Student: The target is an NAD(FAD)-dependent dehydrogenase from Clostridia: MGEARHLTCIVCPKGCSIEALIENGQIKEIKGNKCKRGAEYARMECMDPRRILTTTVRVYGGEAPLTSVKTDKPLPKGKIMDCMKYLNQVRLTAPVAVGDIVVENILDTGVNIIVTKKVDTAC

The starting nanobody, numbered sequentially, is: QVQLVESGGGLVQAGGSLRLSCAASGSSARLKTMGWYRQAPGKQRELVAAINSFGETNYADSVKGRFTISRGNAKNTVYLQMNSLSVEDTAVYYCAASRTEFEMSGLEEPYFQYWGQGTQVTVSS

Predicted structure:
Amino acid sequence: MGEARHLTCIVCPKGCSIEALIENGQIKEIKGNKCKRGAEYARMECMDPRRILTTTVRVYGGEAPLTSVKTDKPLPKGKIMDCMKYLNQVRLTAPVAVGDIVVENILDTGVNIIVTKKVDTAC
Amino acid sequence: QVQLVESGGGLVQAGGSLRLSCAASGSSARLKTMGWYRQAPGKQRELVAAINSFGETNYADSVKGRFTISRGNAKNTVYLQMNSLSVEDTAVYYCAASRTEFEMSGLEEPYFQYWGQGTQVTVSS
């Protein structure tokens, strides 16, 4: 028996309502897209959803106790919670600058974690 | 690439002591966190002890008070002093290291990038 997933396409301003029929872990049909890009969007979202992760990481010796960080490209959605657990145990030492790499290739995803907020050394 | 080499394993009688050493070579970058794992036959590998670049430590409950982790002067060497050994401490002991600094309080599921080949510790009754 198949499963139907409903999506709103975000590739263009039209916001097409797309329905993807999934059977046995495979997309059997995509309906409602008005263009080829809409069908590809639906396929990727159903089969390999990815998200930018933004969070904070502890900074010791800084003017602030935390800095903000993000992934440098979309991370597999199923890895987000594991990456959050990993980053909760990481700490940095001030100073930190925007663009600094916190973790390279986090959990073998090919994704890096980078600093998005400068934190200077406390005076 | 970083290479970790363990030494100091062997056979010891229950109640005895043994000191493991692990030296890291081949790295131009400083290792931030180092630790020891062990795996007994038929069991899962478990974290025994870890130490960060500030000298803060974390120990498994089963070894607290008996084992002491420390770092050498160059901080690319880690030691495990094992006292009051029992047969339950028999395992292959692995050195592990990471370029990531970890908070030692409440340490869970740390990720170590580099691993040694292991050294056998056998405690006879």

Tutor: All structures and binding effects here are predictions, not measurements.

Student: True or false: L107H makes the nanobody a weaker binder.

Tutor: True, predicted binding weakens. Leu107, in the binder's CDR3 loop, only grazes target Gln89, and the histidine variant has no reliable pose. So light a contact doesn't explain the loss.

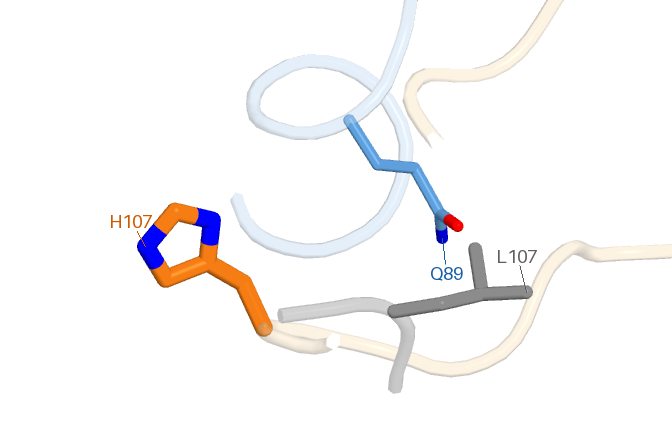
L107H beside Gln89, with the old side chain gray, the new one orange and target residues blue. Only one of the repeated predictions is pictured each time, with dashes for its possible hydrogen bonds; only those that persist from model to model count as bonds in the text.

Student: Does E108R improve affinity?

Tutor: No, predicted affinity is steady. Glutamate and arginine both make a backbone hydrogen bond to target Gln89, which may be why reversing the charge is tolerated. The starting design remains the parent.

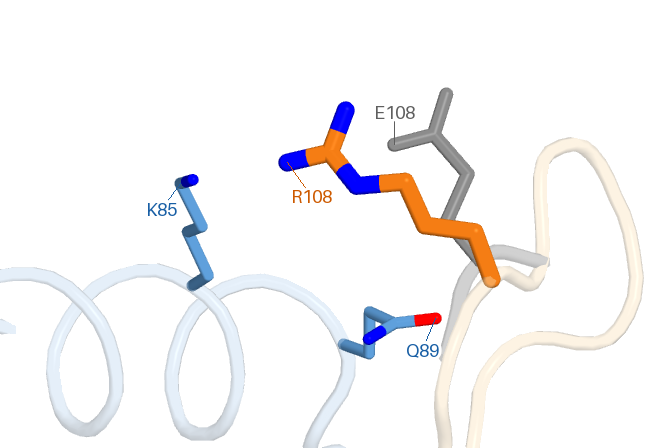
E108R with target Lys85 and Gln89.

Student: Is it true that E56D+E103D binds more poorly than the parent?

Tutor: Yes, it is predicted to. In the parent, CDR2's Glu56 forms a salt bridge with target Arg91, while CDR3's Glu103 pairs with target Arg58 and Arg91 and bonds backbone to backbone with Gln89. The variant cannot be placed confidently. Aspartate keeps the charge with less reach, but neither mutation can be blamed alone.

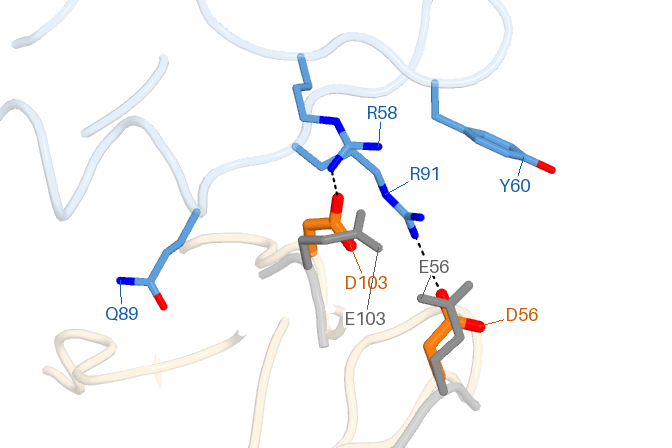
E56D+E103D with target Arg58, Tyr60, Gln89 and Arg91.

Student: What happens when the binder carries E103D+E108L?

Tutor: Predicted binding deteriorates, and no dependable pose emerges. This step shortens the acid facing both target arginines and puts a hydrophobic residue where Glu108 bonds to target Gln89. Their effects can't be separated.

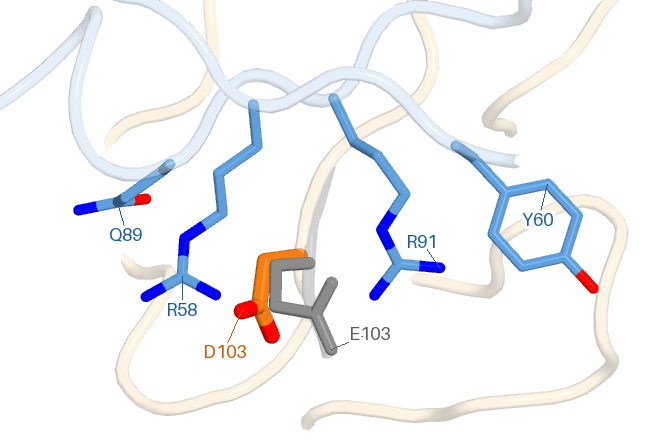
E103D with target Arg58, Tyr60, Gln89 and Arg91.

Student: Does E56Y make it bind better?

Tutor: No, it is predicted to bind worse, with its placement uncertain. A neutral tyrosine cannot replace Glu56's salt bridge to target Arg91, which plausibly accounts for the drop.

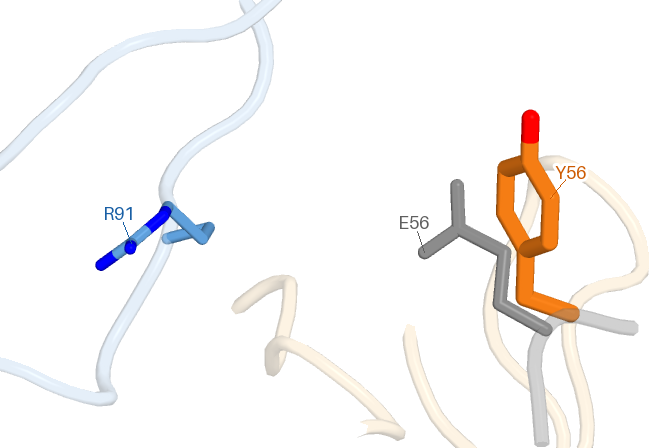
E56Y with target Arg91.

Student: Which way does binding move with F54D?

Tutor: Neither way, in the prediction. CDR2's Phe54 rests against target Arg91, and aspartate forms a salt bridge with it instead. Charge pairing seems to compensate for lost packing, but the parent keeps phenylalanine.

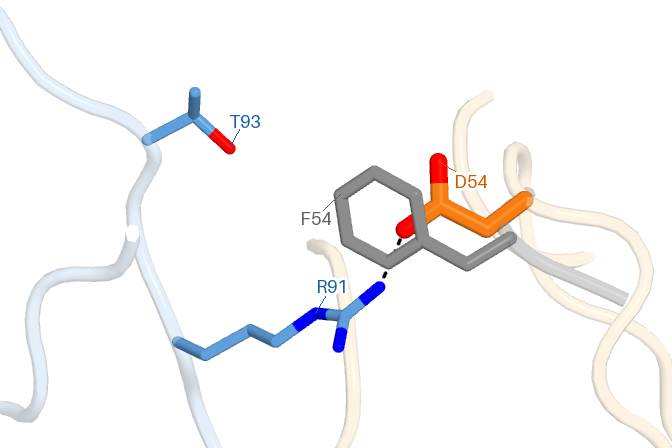
F54D with target Arg91 and Thr93.

Student: True or false: N52Y+F102V weakens binding.

Tutor: True, computed binding is weaker. Binder Asn52 hardly meets target Arg91, whereas Phe102 nestles against target Tyr86, Gln89 and Val90. The variant has no trustworthy pose. Valine may underfill that patch, or the new tyrosine may crowd the interface.

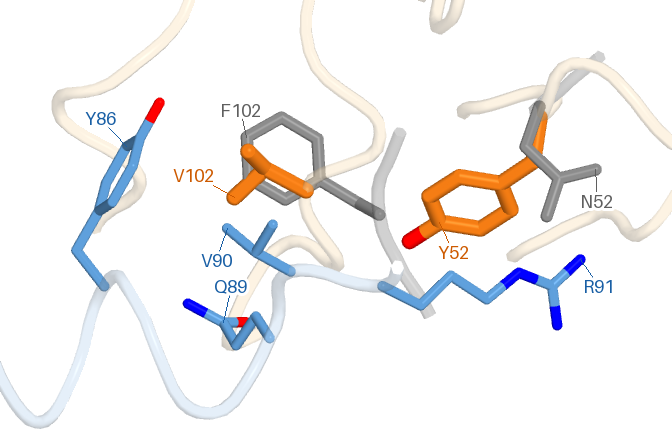
N52Y+F102V overlaid on the parent's pose, with target Tyr86, Gln89, Val90 and Arg91.

Student: Tell me whether Y111D improves affinity.

Tutor: No, predicted affinity drops. CDR3's Tyr111 lies against target Tyr86, and a small, charged aspartate probably cannot replace that aromatic surface. Its own contacts are unresolved.

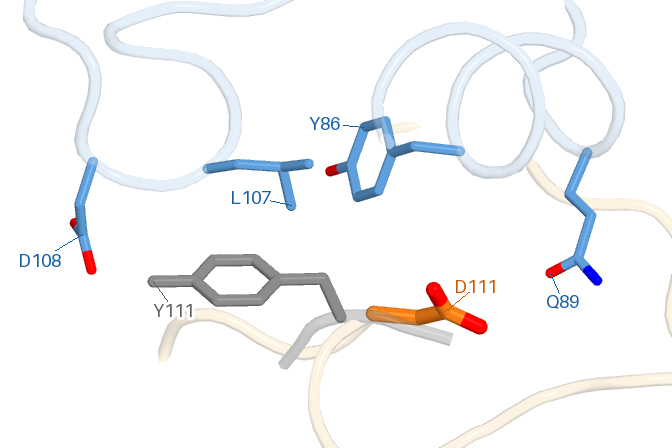
Y111D with target Tyr86, Gln89, Leu107 and Asp108.

Student: Does E56Y+E101W bind more poorly than the parent?

Tutor: Yes, modelled binding is poorer, with no settled pose. Binder Glu101 leans on target Arg91, and their backbones share a hydrogen bond. Tryptophan might disturb this, but E56Y is already unfavorable alone, so the tryptophan's part is unknown.

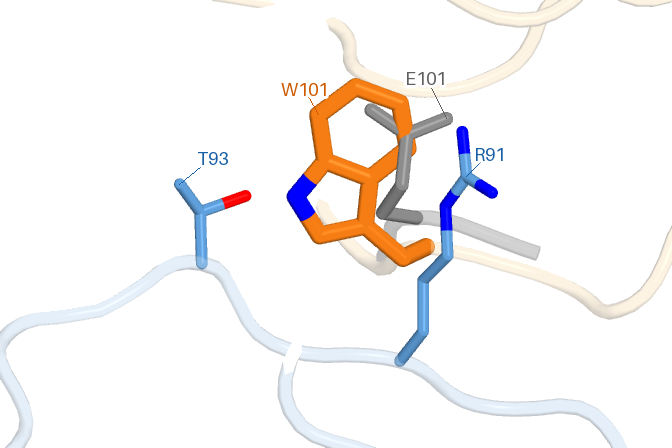
E101W overlaid on the parent's pose, with target Arg91 and Thr93.

Student: What happens with E103S?

Tutor: Binding is expected to deteriorate, and the pose becomes uncertain. Serine could in principle keep the backbone bond to target Gln89, but not the salt bridges to Arg58 and Arg91, suggesting that the charge matters.

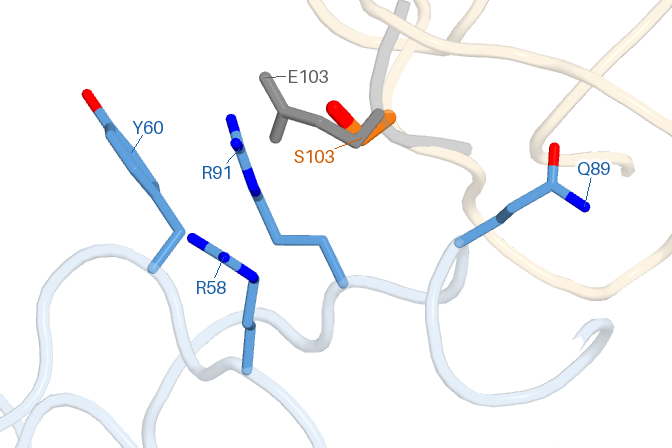
E103S with target Arg58, Tyr60, Gln89 and Arg91.

Student: Does T100M+G106Q make it bind better?

Tutor: Yes, predicted binding goes up, and this becomes the parent. In CDR3, Thr100 hydrogen-bonds to target Tyr86 and touches Val90; methionine instead reaches target Val103. Gly106 scarcely meets target Gln89, whereas glutamine lies against it and hydrogen-bonds to it. Either the hydrophobic contact or the polar one could be responsible.

Elsewhere, binder Tyr111 gains contact with target Gln89, binder Glu108 loses its bond to that residue, and binder Phe54 leaves target Arg91.

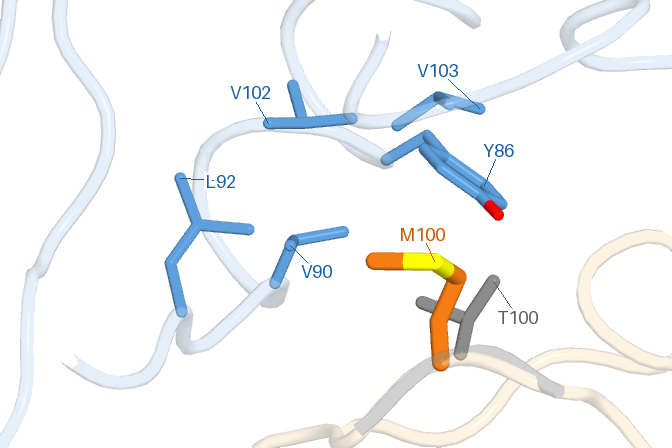
T100M with target Tyr86, Val90, Leu92, Val102 and Val103.

Student: Which way does E103D move binding on this parent?

Tutor: There is no real predicted change. Both acids make the backbone bond to target Gln89, pack against it and pair with target Arg91. Here Glu103 has no bridge to target Arg58, so shorter reach may suffice. The parent keeps glutamate.

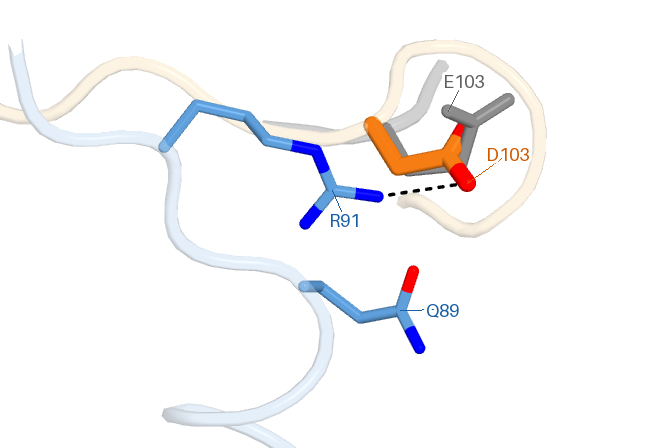
E103D with target Gln89 and Arg91.

Student: True or false: Y111H makes it a weaker binder.

Tutor: True, it is predicted to be far weaker. Tyr111 now sits against both target Tyr86 and Gln89, and the variant lacks a credible pose. Histidine's smaller, more polar ring probably covers that surface poorly.

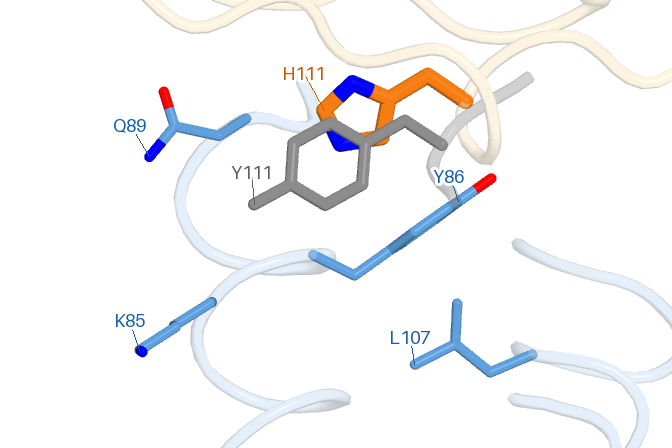
Y111H with target Lys85, Tyr86, Gln89 and Leu107.

Student: Does F54V+S98Y improve affinity?

Tutor: No, computed affinity drops sharply, leaving no reliable placement. In this parent Phe54 contacts target Tyr60, while CDR3's Ser98 has no consistent target partner. Lost aromatic packing, added bulk or both could be the cause.

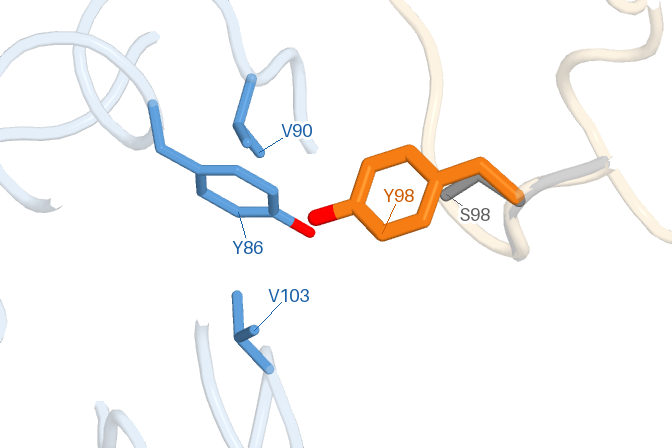
S98Y overlaid on the parent's pose, with target Tyr86, Val90 and Val103.

Student: Is it true that S98T binds more poorly than the parent?

Tutor: Yes, far more poorly in the prediction. Ser98 has no stable target contact to lose and the variant's pose is unresolved, so contacts don't explain this. Perhaps the base of CDR3 has little room for a larger residue.

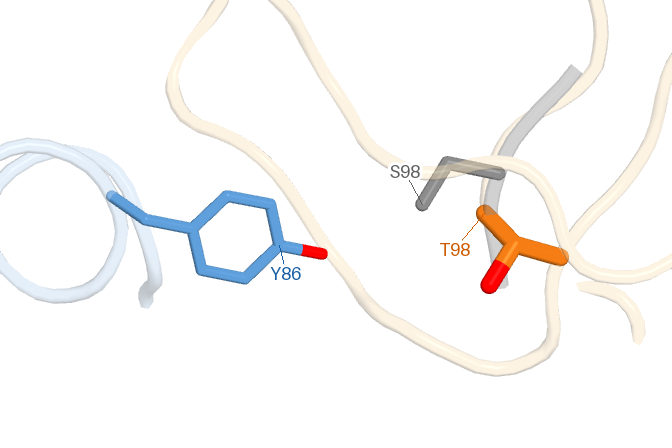
S98T with target Tyr86.

Student: What happens when the binder carries E101N?

Tutor: Predicted binding improves, and the mutation is carried forward. Asparagine keeps the backbone bond with target Arg91 but loses glutamate's packing there, and binder Gln106 loses its hydrogen bond to target Gln89. Those losses don't explain a gain, though they suggest position 101 needs no negative charge.

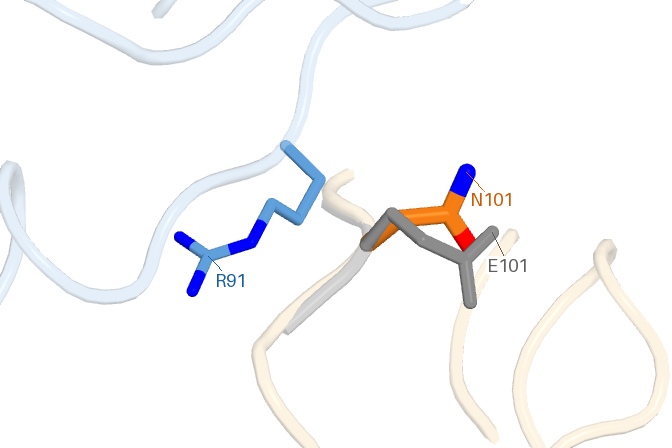
E101N with target Arg91.

Student: Does F54L make it bind better?

Tutor: No, it is expected to bind far worse, with no convincing pose. Leucine is still hydrophobic, but lacks the flat ring that Phe54 sets against target Tyr60. Aspartate is tolerated in the earlier parent, apparently through a salt bridge, which leucine cannot make either.

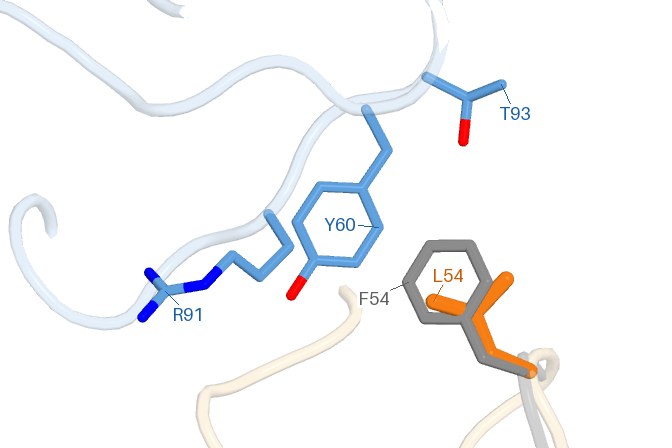
F54L overlaid on the parent's pose, with target Tyr60, Arg91 and Thr93.

Student: For M100V, what is the direction of any change?

Tutor: Upward: predicted binding improves, and valine is kept. Met100 touches target Val102 and Val103, while valine settles against target Val90 and Val103. A compact, branched side chain may fit this hydrophobic patch with less flexibility to give up.

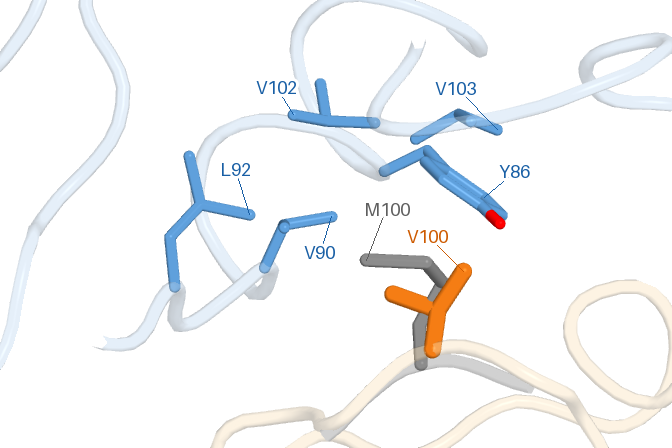
M100V with target Tyr86, Val90, Leu92, Val102 and Val103.

Student: Which design is best overall?

Tutor: The one carrying T100V+E101N+G106Q relative to the start. Its predicted binding is far better, and its interface is modelled with moderate confidence. Its sequence is: QVQLVESGGGLVQAGGSLRLSCAASGSSARLKTMGWYRQAPGKQRELVAAINSFGETNYADSVKGRFTISRGNAKNTVYLQMNSLSVEDTAVYYCAASRVNFEMSQLEEPYFQYWGQGTQVTVSS

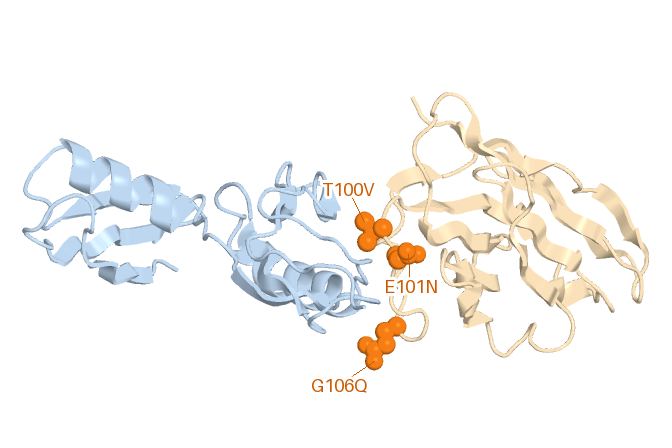
The final complex, with the target pale blue, the binder pale orange and the side chains changed by T100V+E101N+G106Q as orange spheres.

Student: What does this target want from a binder?

Tutor: The predictions favor a CDR3 that covers target Tyr86, Gln89 and Val90 with the aromatic Phe102 and Tyr111, and sets a compact hydrophobic Val100 against target Val90 and Val103. Binder Asn101 and Glu103 supply backbone bonds to target Arg91 and Gln89, respectively. An acid is favored at 103, although in the final model it packs against Arg91 without a salt bridge.

Around that core, binder Phe54 meets target Tyr60, and binder Gln106 meets target Gln89, though its benefit is never isolated. Binder Glu108 pairs with target Lys85, but arginine does about as well there in the starting design.

The predictions disfavor aspartate or histidine at binder position 111, leucine at 54, tyrosine at 56 and serine at 103. They also favor keeping the binder's Ser98 and Leu107, even though neither makes much contact with the target.